# Tuning a minibinder against a bacterial ATPase

The target is a bacterial ATPase, or possibly one domain of it: MKRESWRGSEQWPGHDDGENPNSPYYEKRKYPEPTVCSDCGLVYHKGHWANSQIAPPHSSKEKCPACRRVADRNPGGVVILQGKYLNAHESEILNVAKNQEKLANEHRPLQRIMWTKNNADALEIAVTNFHLARRIGEAIHHAHKGEFEVKYSEGDRFARVYWRREA

The starting design is a 63-residue minibinder: QRRYRNYTEDEEEDAFDRLFRFAVRNGLQDEFQKLVFAMVEIPEDNYDELVELLFEFYEKYRQ

Modelled complex:
């Protein structure tokens, strides 16, 4: 049985966030409130970025962590899709991925697809965020089955998600 | 049973991040990979079960 105190984090590992706070992509960085993203228009307010508000006049301007990754071409994760099944179902599979981005946008506007790249033997989806990569892989597995693996970079919040289906 | 836990997507992501860092620091990367495989079979929006698996992993290895 789960207990209410567990949700208060008293049973979790220590409060170390594990991310490099000096990283230009650090999502928990504090900004003046409000700050508007110069590229995508997200507004930093109440300690987080959101897409729901018009920034007041004279808001500070910065590139949000997601747009900074886009500008630097430095993804937080990649999804690598392979197999003969992919050739016949590519648009359906890409729609699953786009749906995960769409679902994230309401509550997690920093989680975005950066590009899709079709190589000779793989389709690559680069994303700004570790968890979006994980969720895209999970959703593709649920919708289309296939073989699924996630590999994490040690000491770096980066996920490489592999999915393959031949038949 | 699960109605005591109404975890959100934010809470699942926070729990996942904490456990990932815990696993890396304690040399449990292989064990964490097995946890991820178990999580894949749970519907992605069932945050209560996802968080429960993360908690069970921590309870097993925090000693």
């Amino acid at each position: 049985m789960k207990r209410e105190s567990w949700r208060g984090s008293e049973q979790w590992p220590g409060h170390d966030d594990g991310e490099n706070p000096n990283s230009p992509y650090y999502e928990k960085r504090k900004y003046p409130e409000p700050t508007v993203c110069s590229d995508c228009g997200l507004v930093y307010h109440k300690g987080h970025w959101a897409n729901s508000q018009i920034a007041p006049p004279h808001s500070s301007k910065e590139k949000c962590p997601a747009c900074r990754r886009v500008a630097d071409r430095n993804p937080g994760g990649v999804v690598i899709l392979q197999g003969k099944y992919l050739n016949a179902h590519e648009s359906e599979i890409l729609n699953v991925a786009k749906n995960q981005e769409k679902l994230a946008n309401e509550h997690r506007p920093l989680q975005r697809i950066m590009w899709t790249k079709n190589n000779a033997d793989a389709l690559e989806i680069a994303v700004t965020n570790f968890h979006l990569a994980r969720r895209i892989g999970e959703a593709i597995h649920h919708a289309h089955k296939g073989e699924f693996e996630v590999k994490y970079s040690e000491g770096d919040r980066f996920a490489r998600v592999y999915w393959r289906r031949e038949a | 049973q699960r109605r005591y836990r109404n975890y959100t997507e934010d809470e699942e992501e926070d729990a996942f991040d904490r456990l990932f860092r815990f696993a890396v620091r304690n040399g449990l990367q292989d064990e964490f990979q097995k946890l991820v495989f178990a999580m894949v079979e749970i519907p992605e929006d069932n945050y209560d079960e996802l968080v429960e698996l993360l908690f069970e992993f921590y309870e097993k290895y925090r000693q």

All structures and binding effects described here are computational predictions, not measurements.

## The first helix and the target's arginines

The first candidate changes binder arginine 5 to lysine and glutamate 13 to phenylalanine. Arg5 sits in a loop with no lasting target contact. Glu13, on the first helix, forms salt bridges with the target's Arg108 and Arg135, hydrogen-bonds to Gln111 and lies against His131.

Computed binding goes down, and the binder cannot be placed reliably. A likely cause is that phenylalanine has no charge to offer the arginines. The starting design remains the template, the best design so far and the basis for the next candidate.

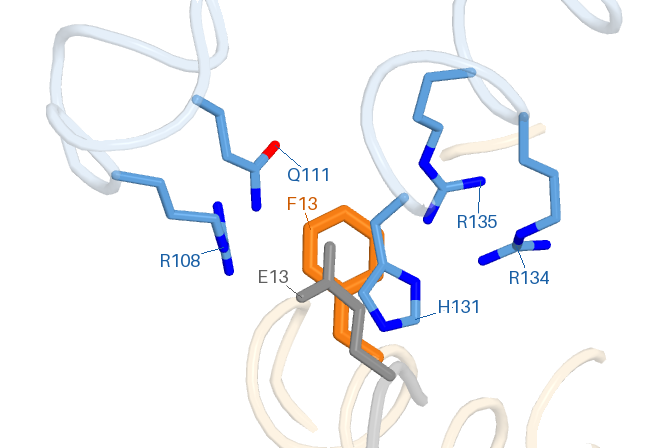
Glutamate 13 to phenylalanine, with the old side chain in gray, the new one in orange, and target residues including Arg108, His131 and Arg135 in blue. The close-ups each come from a single predicted structure, whose polar contacts are dashed; a bond that most other predictions lack is treated as absent in the text.

Next, binder glutamate 13 to tryptophan is paired with aspartate 17 to glutamate. Asp17, a helical turn beyond Glu13, hydrogen-bonds to the target's His131 and forms a salt bridge with Arg157. The pair is predicted to weaken binding greatly, and no dependable complex emerges. A bulky ring among the arginines and a lengthened acid could both contribute.

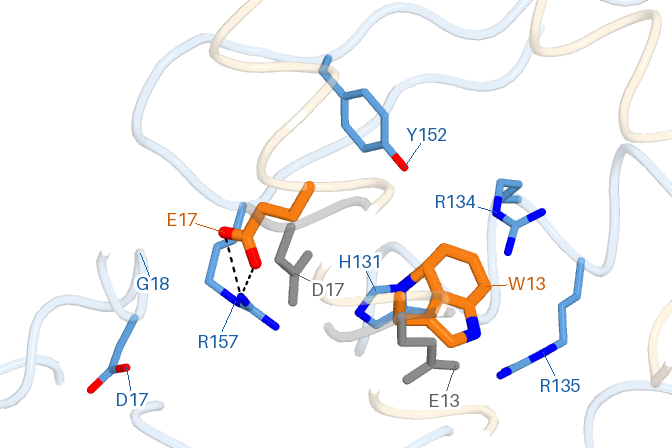
Glutamate 13 to tryptophan and aspartate 17 to glutamate, near the target's His131, Arg135 and Arg157.

Another candidate changes binder glutamate 13 to lysine and arginine 21 to glycine. Arg21, further along the same helix, rests against the target's Gly18. Computed binding falls steeply, again leaving the binder's position uncertain. Lysine probably repels the arginines, and glycine may loosen the helix. None of these candidates isolates position 13, but together they suggest that its negative charge matters.

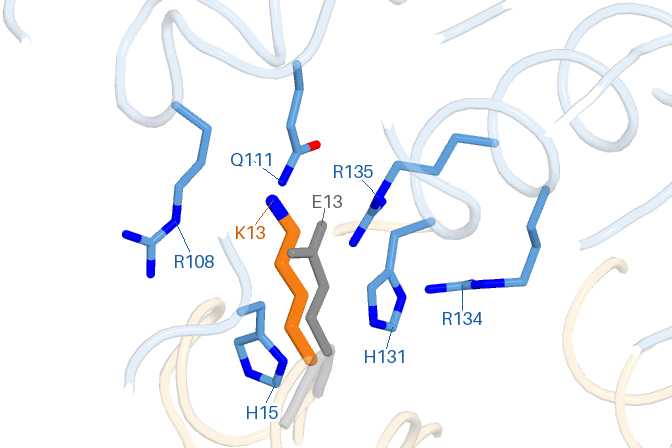
Glutamate 13 to lysine, with the target's Arg108, Gln111, His131 and Arg135.

## The loop after the second helix and the contacts around target Trp12

Binder proline 43 to histidine comes with tyrosine 58 to serine. Pro43, in the loop after the second helix, only grazes the target's His142, while Tyr58, on the third helix, lies against the target's Gln11, Trp12 and Pro13. Computed binding goes down. There is no trustworthy arrangement to inspect, but losing the aromatic surface or the proline's stiffness could be responsible.

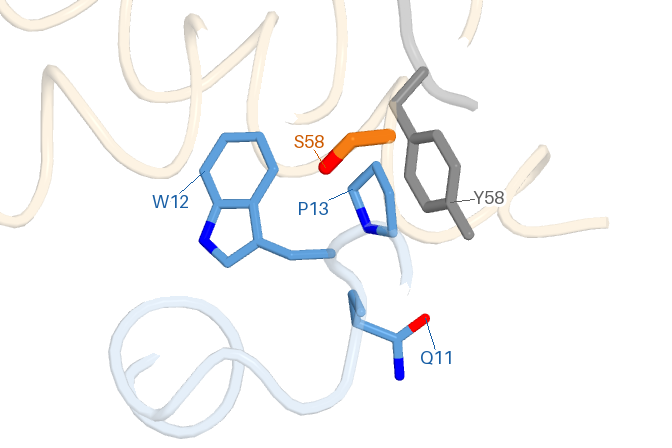
Tyrosine 58 to serine, overlaid on the template's pose beside the target's Gln11, Trp12 and Pro13.

The next substitutions are arginine 18 to isoleucine and glutamate 44 to methionine. On the binder's first helix, Arg18 touches the target's Trp12 and Pro13 and hydrogen-bonds to the backbone of Pro13 and Gly14. Binder Glu44, in the loop, hydrogen-bonds to the target's His142.

Computed binding goes up sharply, and this candidate becomes the template. The binder shifts, leaving Ile18 without a stable partner, while Met44 settles against the target's Arg135, Glu138, Ala139 and His142. A flexible, nonpolar chain plausibly suits that patch better than an acid near Glu138, although the gain cannot be assigned to either substitution alone.

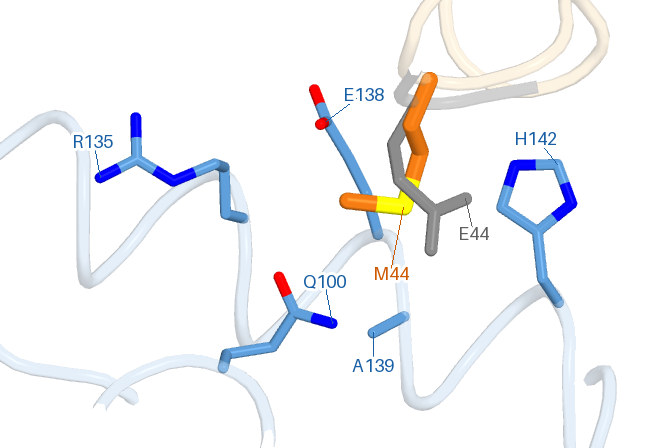
Glutamate 44 to methionine, among the target's Arg135, Glu138, Ala139 and His142.

## Around target Tyr152 and His142

Glutamine 29 to leucine alters the binder's second helix, where Gln29 now only brushes the target's Glu154. This is predicted to strengthen binding, and Leu29 joins the template. It lies against the target's Tyr152 and Glu154, probably helping by covering part of the aromatic ring with nonpolar surface. As the binder adjusts, its Phe16 regains contact with target Tyr152, its Phe20 with target Phe130, and its Asp17 with target Arg157.

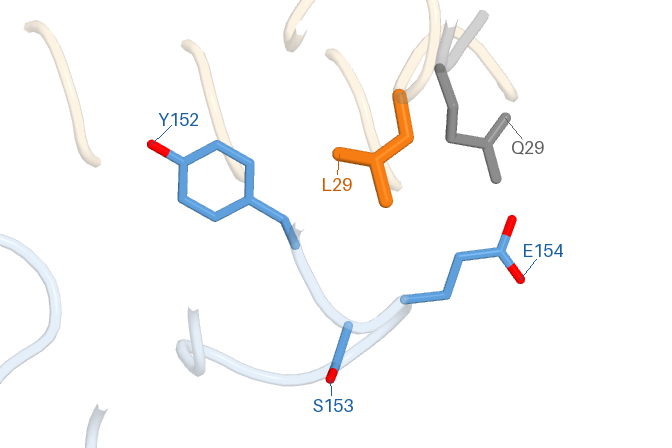
Glutamine 29 to leucine, beside the target's Tyr152, Ser153 and Glu154.

Methionine 44 to isoleucine changes the binder loop residue that spans the target's Arg135, Glu138, Ala139 and His142. Computed binding drops. Ile44 keeps the rest of that patch but misses Arg135, suggesting that nonpolar character is not enough and that methionine's reach counts too.

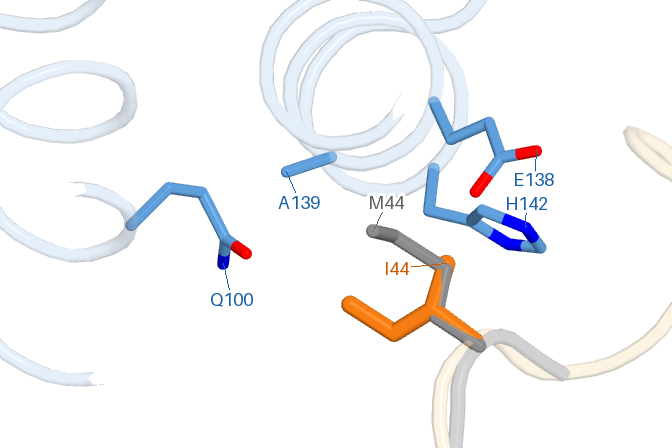
Methionine 44 to isoleucine, overlaid in the new pose with the target's Glu138, Ala139 and His142.

Methionine 44 to phenylalanine, at the same patch, is combined with phenylalanine 20 to isoleucine. Binder Phe20, on the first helix, touches the target's Phe130, Tyr152, Asp156 and Arg157. Computed binding goes down by a wide margin. In the shifted complex, Ile20 reaches only target Tyr152, and Phe44 only target His142. Isoleucine seems too small for its site and the ring too rigid for the other, though their shares of the loss are unknown.

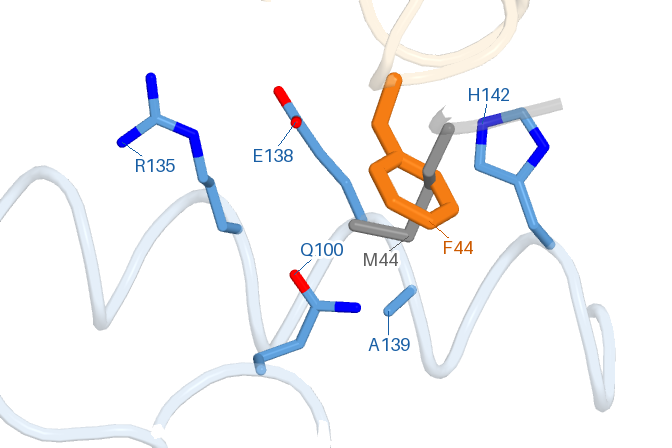
Methionine 44 to phenylalanine, with the target's Arg135, Glu138, Ala139 and His142.

On the binder's second helix, phenylalanine 32 to tyrosine and phenylalanine 37 to tyrosine each add a hydroxyl. The original rings touch the target's Tyr152 and Phe148, respectively. The combination is predicted to weaken binding.

Tyr32 keeps its partner, and Tyr37 adds contacts with the target's Glu149 and Val150, including a hydrogen bond to the Val150 backbone. But the binder moves, separating its Glu12 from target Arg135 and its Phe16 from target Phe130. Those losses may outweigh the contacts gained.

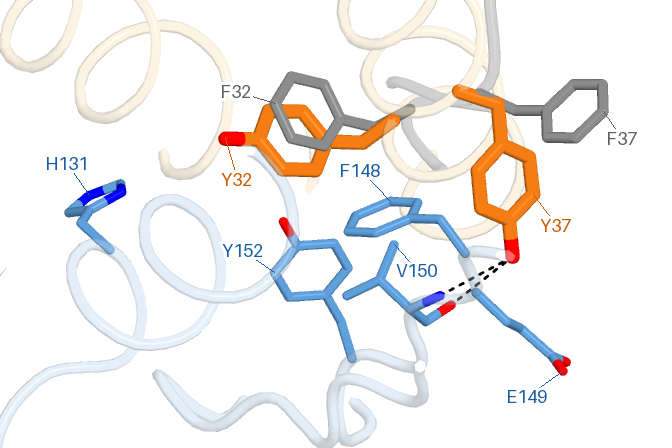
Phenylalanines 32 and 37 to tyrosine, overlaid in the new pose near the target's Phe148, Val150 and Tyr152.

Glutamate 9 to proline comes with phenylalanine 32 to tryptophan, which enlarges the ring facing target Tyr152. Binder Glu9, early in the first helix, forms a salt bridge with the target's Arg135. Computed binding declines. Pro9 touches target His107 instead, and Trp32 hydrogen-bonds to Tyr152, while binder Asp17 and Phe20 both lose target Arg157. The missing charge, or displacement by the larger ring, could explain the result.

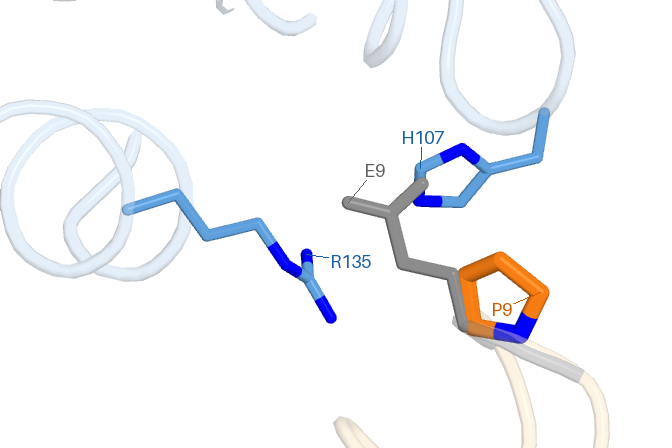
Glutamate 9 to proline, overlaid in the new pose with the target's His107 and Arg135.

Phenylalanine 32 to methionine is then paired with glutamine 33 to asparagine. Both original binder residues touch the target's Tyr152, and Gln33 also hydrogen-bonds to its backbone and contacts target Lys151. Computed binding goes up, and both substitutions enter the template.

Met32 has no persistent target contact, while Asn33 keeps the hydrogen bond and lies against the target's Val150 and Lys151. Binder Ile18, Leu29 and Val36 pick up target Pro13, Ser153 and Arg134, respectively. Smaller side chains may let the helix settle more snugly, but the credit belongs to the pair.

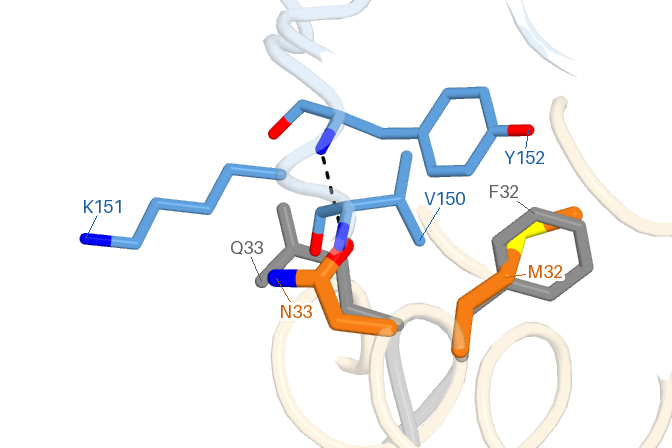
Phenylalanine 32 to methionine and glutamine 33 to asparagine, overlaid in the new pose beside the target's Val150, Lys151 and Tyr152.

## The middle of the interface

Valine 36 to proline changes a residue in the binder's second helix that nestles among the target's Arg134, Phe148, Val150 and Tyr152. Computed binding plunges. Pro36 holds none of these contacts, and the binder shifts, bringing its Glu12 near the like-charged target Glu138. Proline lacks the backbone hydrogen needed for helical hydrogen bonding, so it probably distorts the helix as well as removing valine's packing.

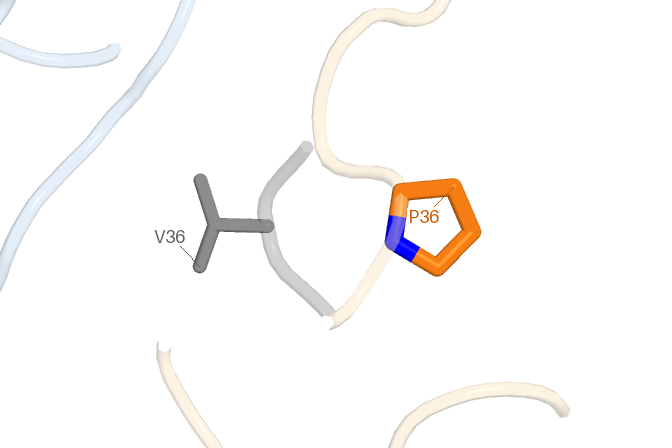
Valine 36 to proline, overlaid in the new pose, with no target residue close enough to draw.

The next candidate changes phenylalanine 16 to tyrosine and glutamate 56 to tyrosine. Binder Phe16, on the first helix, sits among the target's Phe130, His131, Arg134 and Tyr152, whereas Glu56, on the third, has no regular partner.

The pair is predicted to weaken binding severely. The binder moves, Tyr16 retains only target Arg134, and Tyr56 remains unengaged. The site around position 16 likely accommodates a hydroxyl poorly, though an effect from position 56 cannot be excluded.

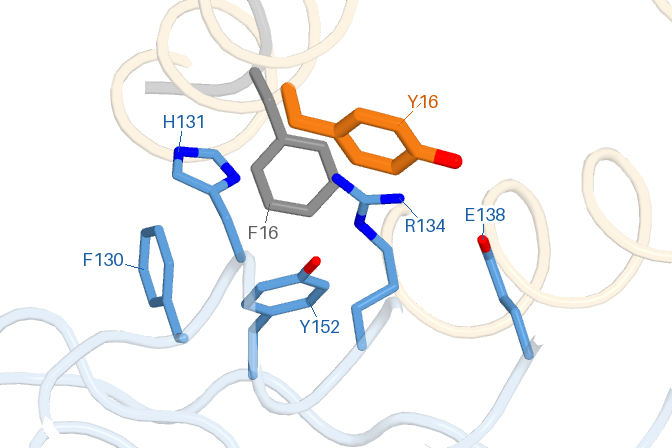
Phenylalanine 16 to tyrosine, with the target's Phe130, His131, Arg134 and Tyr152.

Phenylalanine 20 to leucine accompanies methionine 44 to glutamine. Binder Phe20 currently touches the target's Phe130, Tyr152 and Arg157, and Met44 covers its patch around target Ala139. Computed binding goes down a long way. Leu20 loses Arg157, while Gln44 gives up Ala139 and His142 and hydrogen-bonds to the target's Gln100, Glu138 and Arg135 backbone. The new polar bonds apparently cannot repay the packing lost across both sites.

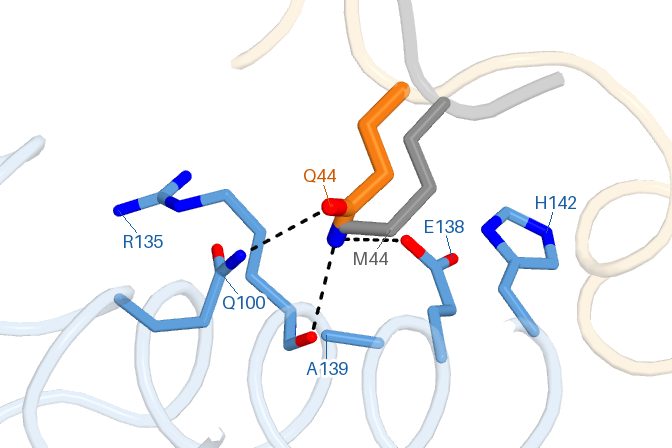
Methionine 44 to glutamine, near the target's Gln100, Arg135, Glu138 and His142.

Valine 40 to aspartate puts a charge near the end of the binder's second helix. Val40 lies against the target's Glu138, His141 and Phe148, with a backbone hydrogen bond to His142. Computed binding drops heavily. Asp40 makes hydrogen bonds to both histidines but sits close to Glu138. Charge repulsion and the cost of shielding an acid from water are the likely penalties.

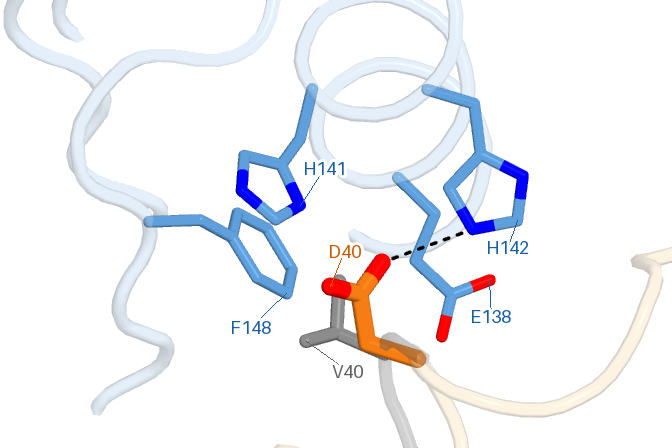
Valine 40 to aspartate, among the target's Glu138, His141, His142 and Phe148.

Phenylalanine 16 to isoleucine, made alone, removes the binder's ring from among the target's Phe130, His131, Arg134 and Tyr152. It is predicted to weaken binding. Ile16 keeps all of those neighbors except Phe130, and binder Val36 loses target Phe148. Alongside the tyrosine result, this suggests that the site prefers both phenylalanine's size and its nonpolar tip.

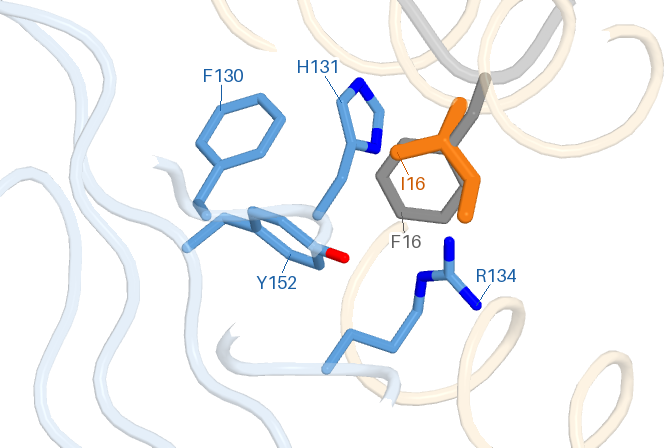
Phenylalanine 16 to isoleucine, beside the target's Phe130, His131, Arg134 and Tyr152.

## The rim near the target's N-terminus

Arginine 5 to glutamine is combined with glutamate 56 to methionine. In this template, binder Arg5 touches the target's Arg3 and lies near the similarly charged Arg7, while binder Glu56 still has no steady partner. Computed binding is essentially unchanged, and the template stays. Neither new residue engages the target consistently, suggesting that these positions contribute little.

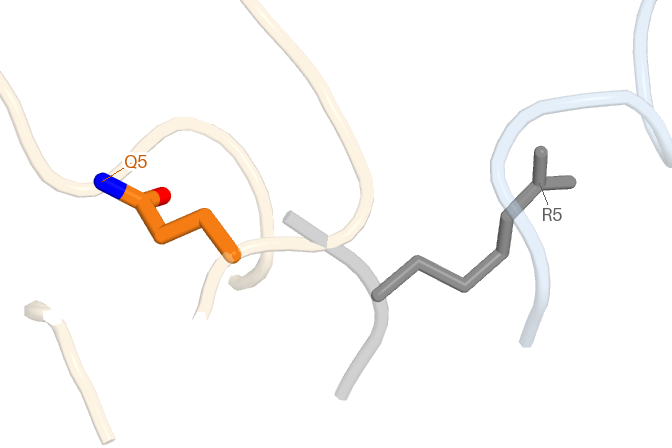
Arginine 5 to glutamine, overlaid in the new pose, with no target residue near enough to show.

## What this target wants from a binder

The best design carries arginine 18 to isoleucine, glutamine 29 to leucine, phenylalanine 32 to methionine, glutamine 33 to asparagine and glutamate 44 to methionine. Its interface is modelled with confidence, and its computed binding is far stronger than the starting design's.

Its sequence is: QRRYRNYTEDEEEDAFDILFRFAVRNGLLDEMNKLVFAMVEIPMDNYDELVELLFEFYEKYRQ

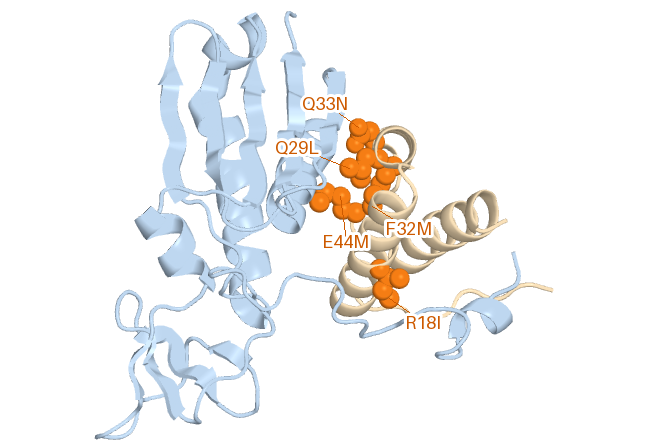
The whole final complex, with the target in pale blue, the binder in pale orange and the substituted side chains as orange spheres.

The predictions favor an acidic first helix, with binder Glu9, Asp10, Glu12, Glu13 and Asp17 facing the target's Arg108, Arg134, Arg135 and Arg157. Beside these charges, they favor a nonpolar center: phenylalanines at binder positions 16 and 20 against target Phe130 and Tyr152, leucine at 29 beside that tyrosine, and valines at 36 and 40 by target Phe148. Long, flexible methionine fares best of the residues tried at binder position 44, and the smaller pairing of methionine and asparagine suits positions 32 and 33.

The predictions disfavor proline at binder position 36, an acid at 40, and isoleucine at 16 or 44. Paired substitutions also argue against replacing Glu13, shrinking Phe20, adding a hydroxyl at 16 or enlarging the ring at 32. Extra hydrogen bonds do not raise computed binding in the candidates that also sacrifice packing or salt bridges, so each substitution is best judged across the whole interface.